# Nanobody variants against the enamine deaminase RidA

The target was the enamine deaminase RidA from Pseudomonadota: MTDIKRFDTDLRMSQAVVHAQTVYLAGQCGTAHAPIDVQTREALAKVDHHLAAVGSDKTWLLTVTIWLVSIVDYDAVNTVWDAWMPPGAAPARSCGEVQIGGDGYDIEIICTAALP

The starting nanobody, numbered sequentially along its chain, was: EVQLVESGGGLVQPGGSLRLSCAASGRIDSFQAMAWYRQAPGKGRELVAGITAFDYTKYADSVKGRFTISRDNAKNTLYLQMNSLRPEDTAVYYCAAEGKIRPRDRFDDEDAFDYWGQGTLVTVSS

Here is the predicted structure of the unmutated complex.
């Protein structure tokens, strides 16, 4: 039986959970009402932070789900994403329109990763 | 522990200018966001201006076009340039920083800021 490790936990959620060599990150957003490129950079920086905190990094990403409030932002998000993604390390990625909780957040990025 | 120390407050005539500084004991480029808040006598604290790690800035409507937030990472200092000052700008000005990584950030939630300075008084009066 493999223990569950929880990181940055409050009453409602953990920012990261590790079980059986797999990392599960809480969804990451940016600053409310910021331009979509800013929100995307901020969310990806939080992904980098939480992966590093558990001893992983973005080359170990398994799945990534991107929620957008509006699909018109898809190309702008991809421009930031493509600059962030190391060659050969692209995860299984999905992207779709979702009404995101909280006013002013236009993107949420949800990741799983392996532990090295 | 991070410490934030404001300076540059004082007495200035209407229409004048002041530059506030906030010196941080920790690296300012490691904060998710920094902000200036102010509190006039008998009122709650309100956002004046904020800046994120990626240089997105937001200003209160009452100061747009008159105030500019900036930072100098080499000097580890946050600034607020205040021009065209009005008596309504009289307040204690506080520097604040968001040290914890949160899934959602917004400048108008003062509970999101983990570190606060002691404040510096700005008085705009003839």
């Amino acid at each position: 039986m493999t223990d569950i490790k929880r990181f940055d936990t409050d009453l409602r959620m953990s920012q990261a959970v590790v079980h059986a060599q797999t990392v599960y990150l809480a969804g990451q957003c940016g600053t409310a009402h910021a331009p979509i490129d800013v929100q995307t950079r901020e969310a990806l920086a939080k992904v980098d932070h939480h992966l590093a905190a558990v001893g992983s990094d973005k080359t170990w990403l398994l799945t990534v789900t991107i929620w957008l409030v509006s699909i018109v932002d898809y190309d702008a998000v991809n421009t930031v994403w493509d600059a962030w993604m190391p060659p050969g390390a692209a995860p299984a990625r999905s992207c779709g329109e979702v009404q995101i909780g909280g006013d002013g957040y236009d993107i949420e990025i949800i990741c799983t990763a392996a532990l090295p | 522990e991070v410490q934030l120390v404001e300076s540059g407050g004082g007495l200035v005539q209407p229409g004048g200018s002041l530059r506030l500084s906030c010196a941080a004991s920790g690296r300012i480029d490691s904060f998710q966001a920094m902000a200036w808040y102010r509190q006039a006598p008998g009122k709650g604290r309100e956002l004046v201006a904020g800046i994120t790690a990626f240089d997105y800035t937001k200003y209160a409507d009452s100061v747009k076009g008159r105030f500019t937030i900036s930072r100098d990472n080499a000097k580890n200092t946050l600034y607020l340039q205040m021009n065209s000052l009005r008596p309504e700008d009289t307040a204690v000005y506080y520097c604040a920083a968001e040290g914890k990584i949160r899934p959602r950030d917004r400048f108008d939630d003062e509970d999101a800021f983990d570190y606060w300075g002691q404040g510096t008084l700005v008085t705009v009066s003839s």

All structures and outcomes described here are computed predictions, plausible but untested by experiment.

## CDR2 and the neighboring loops

The first design made the edit T52S in CDR2, where the threonine had rested against target T31 and hydrogen-bonded to target E42. The edit was predicted to boost binding and was carried forward. Serine kept the hydrogen bond but gave up the packing, which suggests that the hydroxyl was the useful part and that the extra methyl group fitted less comfortably.

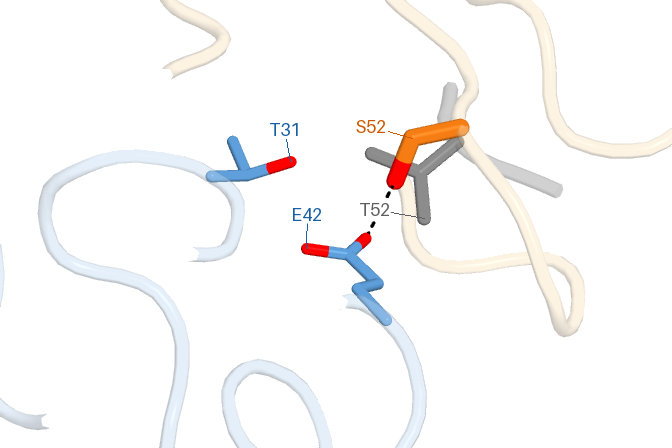
T52S is shown with the old side chain in gray, the new one in orange, and target T31 and E42 in blue. Each close-up shows one of several predicted models, with close polar atoms joined by dashes; some don't hold up in repeat predictions, and the text doesn't count them.

The next design combined Y56W in CDR2 with D105V in CDR3. Y56 had lain against target T31, A34, P35 and V38. D105 had touched target T31, formed a salt bridge with K46, and made backbone hydrogen bonds to G30, A32 and Y105. Predicted binding was about the same as for the best design so far, and neither edit was kept. Tryptophan added a contact with target H33, while valine lost the salt bridge but preserved the other contacts. Either both edits were tolerated, or a gain from one offset a loss from the other.

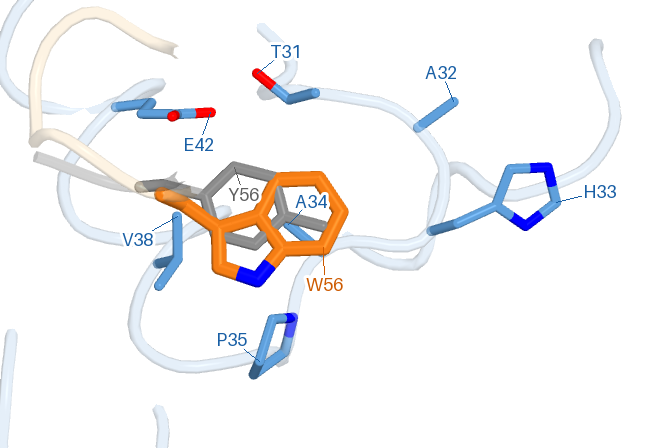
Y56W is shown near target T31, H33, A34, P35 and V38.

D29P in CDR1 and A112Y in CDR3 replaced two residues that had no lasting contact with the target. Together they were predicted to boost binding, and both were retained. P29 still made no stable contact, and Y112 only grazed target Y105. Elsewhere, binder K100 gained a salt bridge with target D10, and binder R106 a hydrogen bond to target Y105. The benefit may have come indirectly through loop shape, but it could not be assigned to either edit.

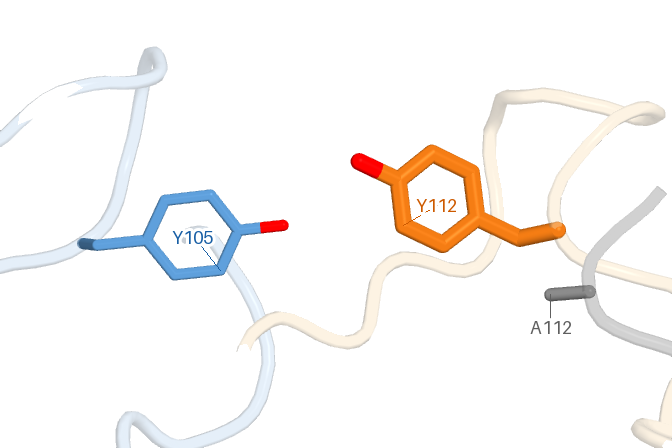
A112Y is shown beside target Y105.

## The surface around target T31

Another design paired S52D with D105E. S52 had hydrogen-bonded to target E42, while D105 had bridged to target K46 and bonded through its backbone to G30, A32 and Y105. This pair was predicted to diminish binding greatly and was discarded. D52 formed a hydrogen bond to target T31, and E105 packed on T31 while keeping the salt bridge and backbone bonds. However, both new carboxylates lay close to target E42. Repulsion between like charges probably outweighed the favorable contacts, although each edit's share was unknown.

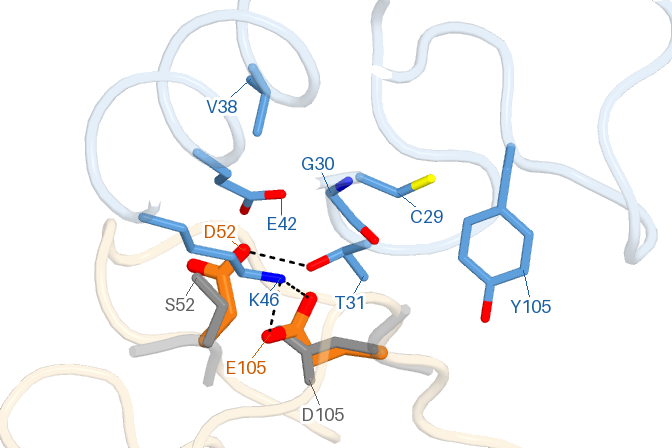
S52D and D105E are shown with target T31, E42, K46 and Y105.

F107L changed a CDR3 phenylalanine that had leaned on target T31. A boost in binding was predicted, and the edit joined the best design so far. Leucine held the same contact, and binder S52 and D105 now also packed against T31, although binder R106 lost its hydrogen bond to target Y105. The smaller hydrophobic side chain may have let its neighbors settle closer to the target.

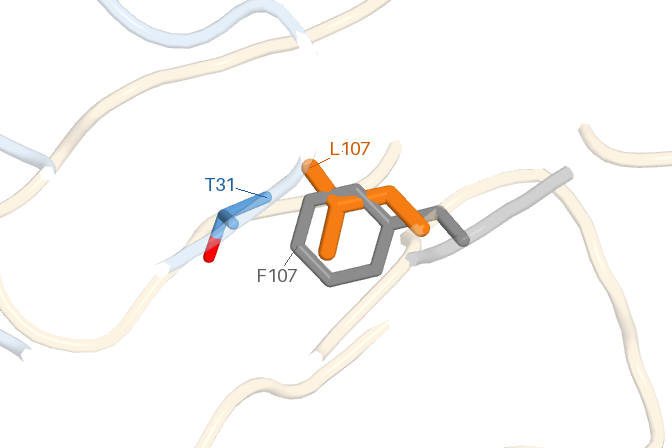
F107L is shown against target T31.

## CDR3 side chains and the CDR2 tyrosine

Y56E and R104L were made together. Y56 had covered target T31, H33, A34 and P35. R104 had packed against target C29 and Y105, hydrogen-bonded to the backbone of G101, and formed a salt bridge with E108. The design was predicted to diminish binding severely, and both edits were dropped. The nanobody could not be placed reliably on the target, so no new contacts could be described. Removing an aromatic surface and a charged anchor at once plausibly cost too much of the interface.

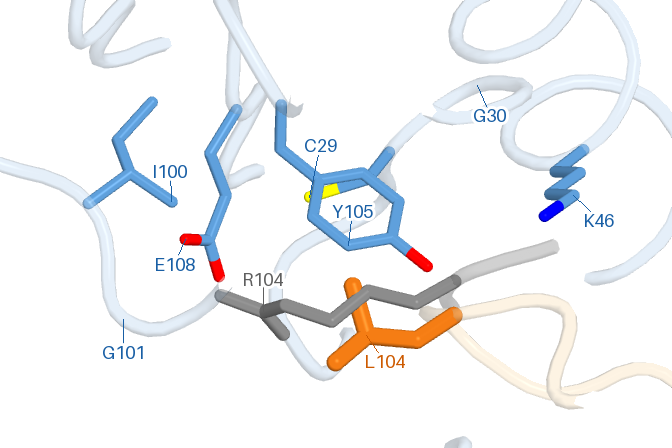
R104L is shown with target C29, G101, Y105 and E108.

R104I alone replaced the same arginine, with its contacts to target C29, G101, Y105 and E108. It was predicted to diminish binding, so R104 stayed. Isoleucine still packed against C29 and Y105 but could form neither the hydrogen bond nor the salt bridge. A hydrocarbon side chain could apparently stand in for the stem of arginine, but not for its charged tip.

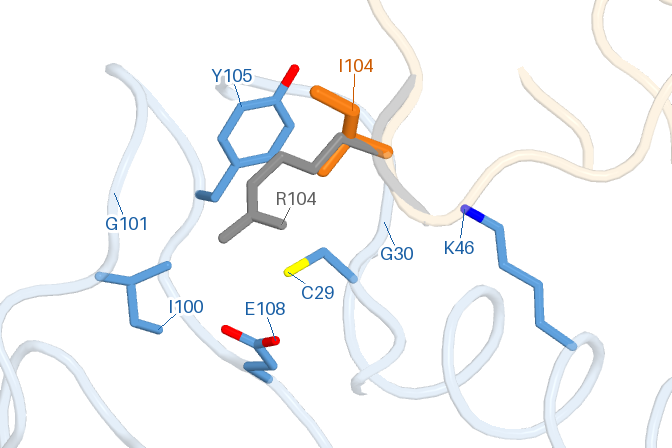
R104I is shown among target C29, G101, Y105 and E108.

I101K altered a CDR3 isoleucine that had nestled against target K46 and H49. Binding was predicted to diminish sharply, and the edit was rejected. Lysine kept only the contact with H49, and binder S52 and D105 lost their packing on target T31. The site probably suited a nonpolar group, which can lie along the hydrocarbon part of K46 without bringing a second positive charge near it.

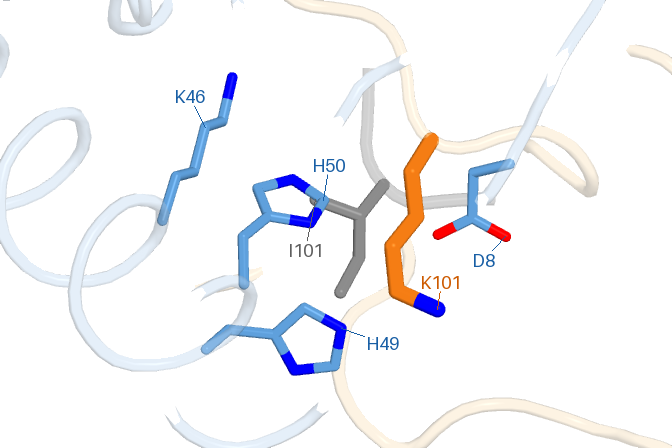
I101K is shown near target D8, K46, H49 and H50.

R106D reversed the charge of a residue that had touched target A32 and hydrogen-bonded to the backbone of target D103. The prediction left binding essentially unchanged, and R106 remained. Aspartate kept the A32 contact and lost the hydrogen bond, implying that neither this bond nor the positive charge contributed much.

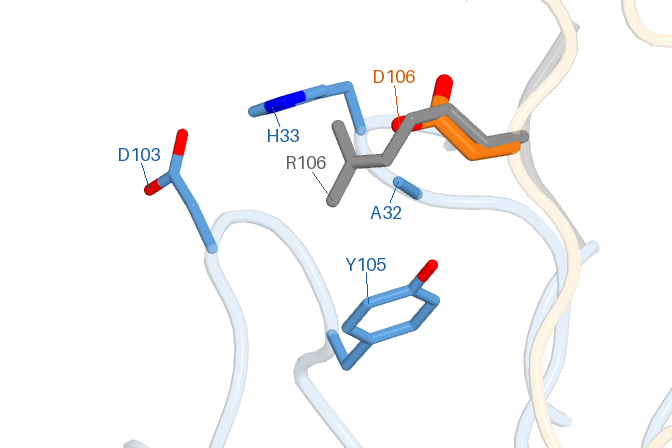
R106D is shown with target A32, H33, D103 and Y105.

## CDR1 and the CDR3 contact with target Q15

The following design combined A33L in CDR1 with P103D in CDR3. A33 had made no consistent contact. P103 had packed against target M13 and Q15, with backbone hydrogen bonds to C29 and K46. The combination was predicted to boost binding, and both edits were carried forward. L33 just brushed target T31. Binder D103 kept the M13 and C29 contacts, lost the bond to K46, and hydrogen-bonded to Q15, while the backbone of binder F54 gained a bond to target E42. A small adjustment of the loops could explain the gain, but neither edit was tested alone.

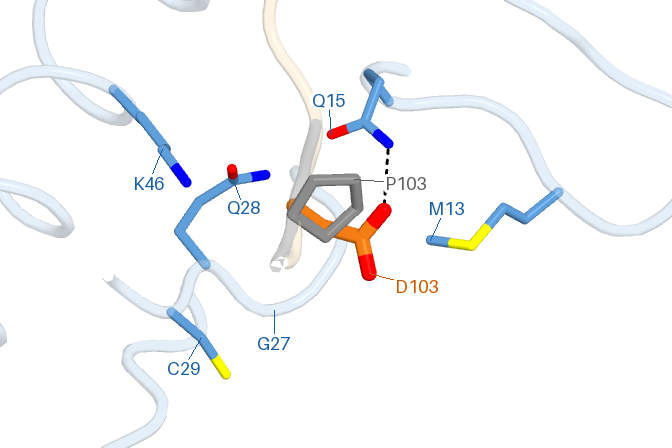
P103D is shown with target M13, Q15, C29 and K46.

D103Q then replaced the binder's new aspartate, which had contacted target M13, Q15 and C29. It was predicted neither to boost nor to diminish binding appreciably, so aspartate was retained. Glutamine kept the M13 and C29 contacts, and exchanged the Q15 bond for packing on target G27 and a bond to its backbone. The backbone of binder I101 picked up a bond to Q15. A negative charge thus seemed unnecessary at this position.

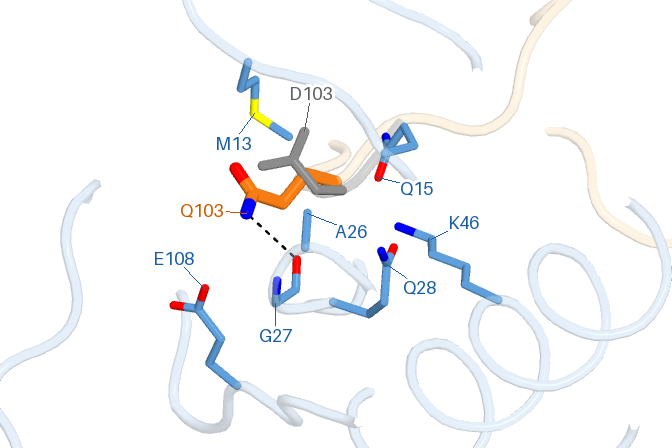
Binder edit D103Q is shown with target M13, Q15, G27 and Q28.

## The target helix from R41 to H50

S52Y was combined with I101K. S52 had touched target T31 and hydrogen-bonded to E42, while I101 had lain against target K46, H49 and H50. Greatly diminished binding was predicted, and the best design so far stood. No dependable bound arrangement emerged from which to read contacts. I101K had already been very unfavorable alone and may have sufficed here, so any crowding by the bulky tyrosine remained conjecture.

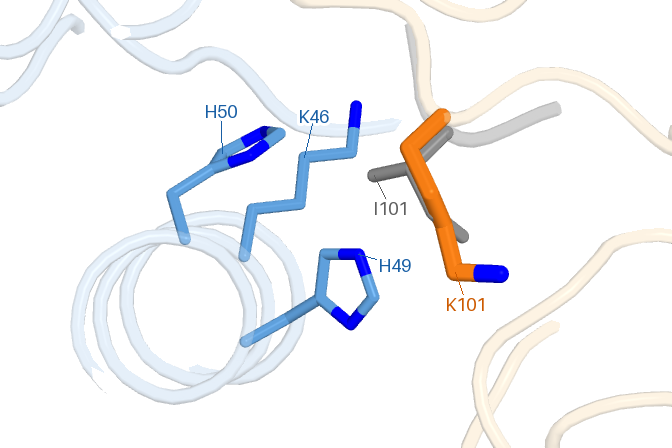
I101K is shown beside target K46, H49 and H50.

F54E replaced a CDR2 phenylalanine that had spread over target R41, E42 and A45, with a backbone hydrogen bond to E42. Predicted binding held about level, and F54 was kept. Glutamate lost the A45 contact, preserved the others and added a salt bridge with R41, while binder D103 gained packing on target Q15. The ion pair probably compensated for the lost aromatic surface.

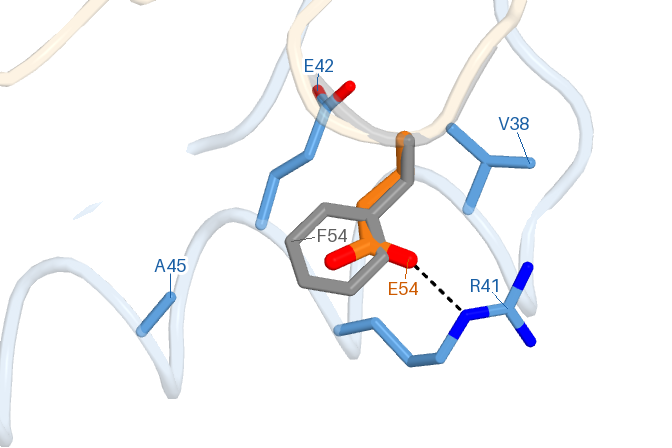
F54E is shown with target V38, R41, E42 and A45.

## CDR3 beside target C29

D103A shortened the binder aspartate that had touched target M13, hydrogen-bonded to Q15 and paired with the backbone of C29. Little change in binding was predicted, and the edit was not adopted. Alanine lost the M13 and Q15 contacts, but its backbone kept the C29 bond and regained one to target K46. The aspartate side chain therefore seemed dispensable, and the earlier gain from A33L with P103D may have owed more to the leucine or to the removal of proline.

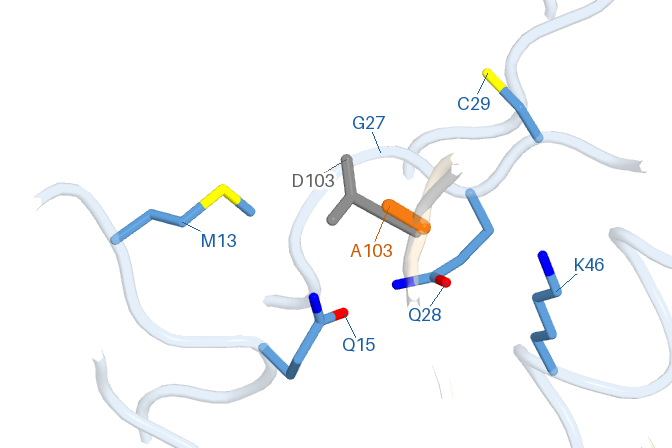
Binder edit D103A is shown with target M13, Q15, C29 and K46.

R104Y put an aromatic ring in place of the arginine that had packed on target C29 and Y105 and bonded to G101 and E108. This was predicted to diminish binding, and arginine was retained. Like isoleucine, tyrosine preserved the packing but lost both polar interactions, and new packing of binder D103 on target Q15 did not make up the difference. Both single replacements pointed to the value of the guanidinium group.

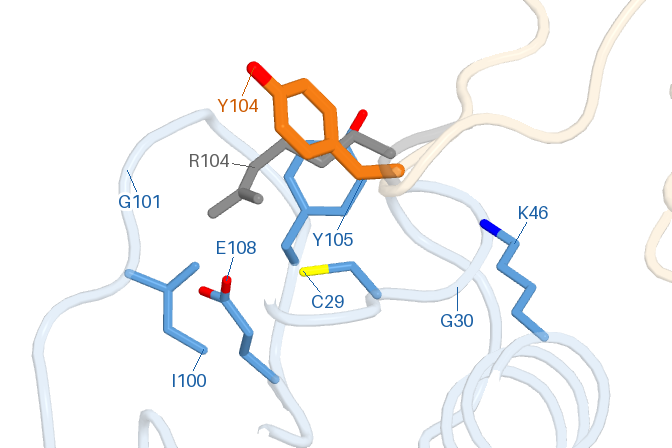
R104Y is shown with target C29, G101, Y105 and E108.

## The whole interface

The best design overall carried D29P, A33L, T52S, P103D, F107L and A112Y. Together these edits were predicted to boost binding greatly over the starting nanobody, and the interface was modelled with confidence.

Its sequence was: EVQLVESGGGLVQPGGSLRLSCAASGRIPSFQLMAWYRQAPGKGRELVAGISAFDYTKYADSVKGRFTISRDNAKNTLYLQMNSLRPEDTAVYYCAAEGKIRDRDRLDDEDYFDYWGQGTLVTVSS

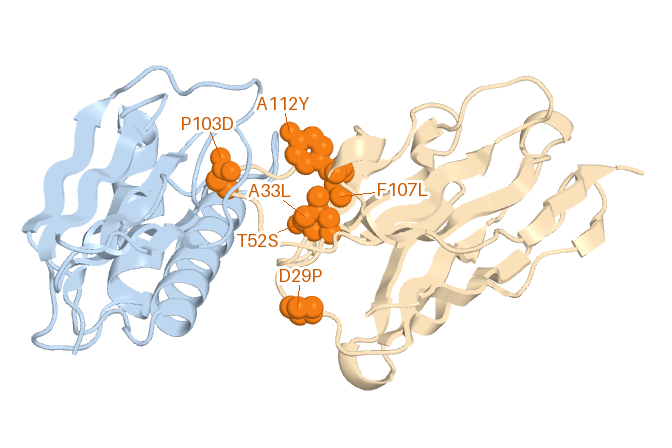
The final complex is shown with the target in pale blue, the binder in pale orange, and the side chains that differ from the start as orange spheres.

The predictions favored a binder whose CDR3 backbone, at positions 103 and 105, paired with target C29, G30 and A32. Two side chains stood out around that pairing: arginine at 104, reaching target G101 and E108, and nonpolar isoleucine at 101, against target K46, H49 and H50. Around target T31, the predictions preferred serine to threonine at 52 and leucine to phenylalanine at 107. The best design also kept an aromatic ring at 56 and aspartate at 105, although neither position was edited alone.

Other binder positions were more permissive. Position 54 accepted phenylalanine or glutamate, 103 accepted aspartate, glutamine or alanine, and 106 accepted either charge. The predictions disfavored lysine at 101, uncharged replacements for R104, and the pair of edits at 52 and 105 that brought carboxylates close to target E42.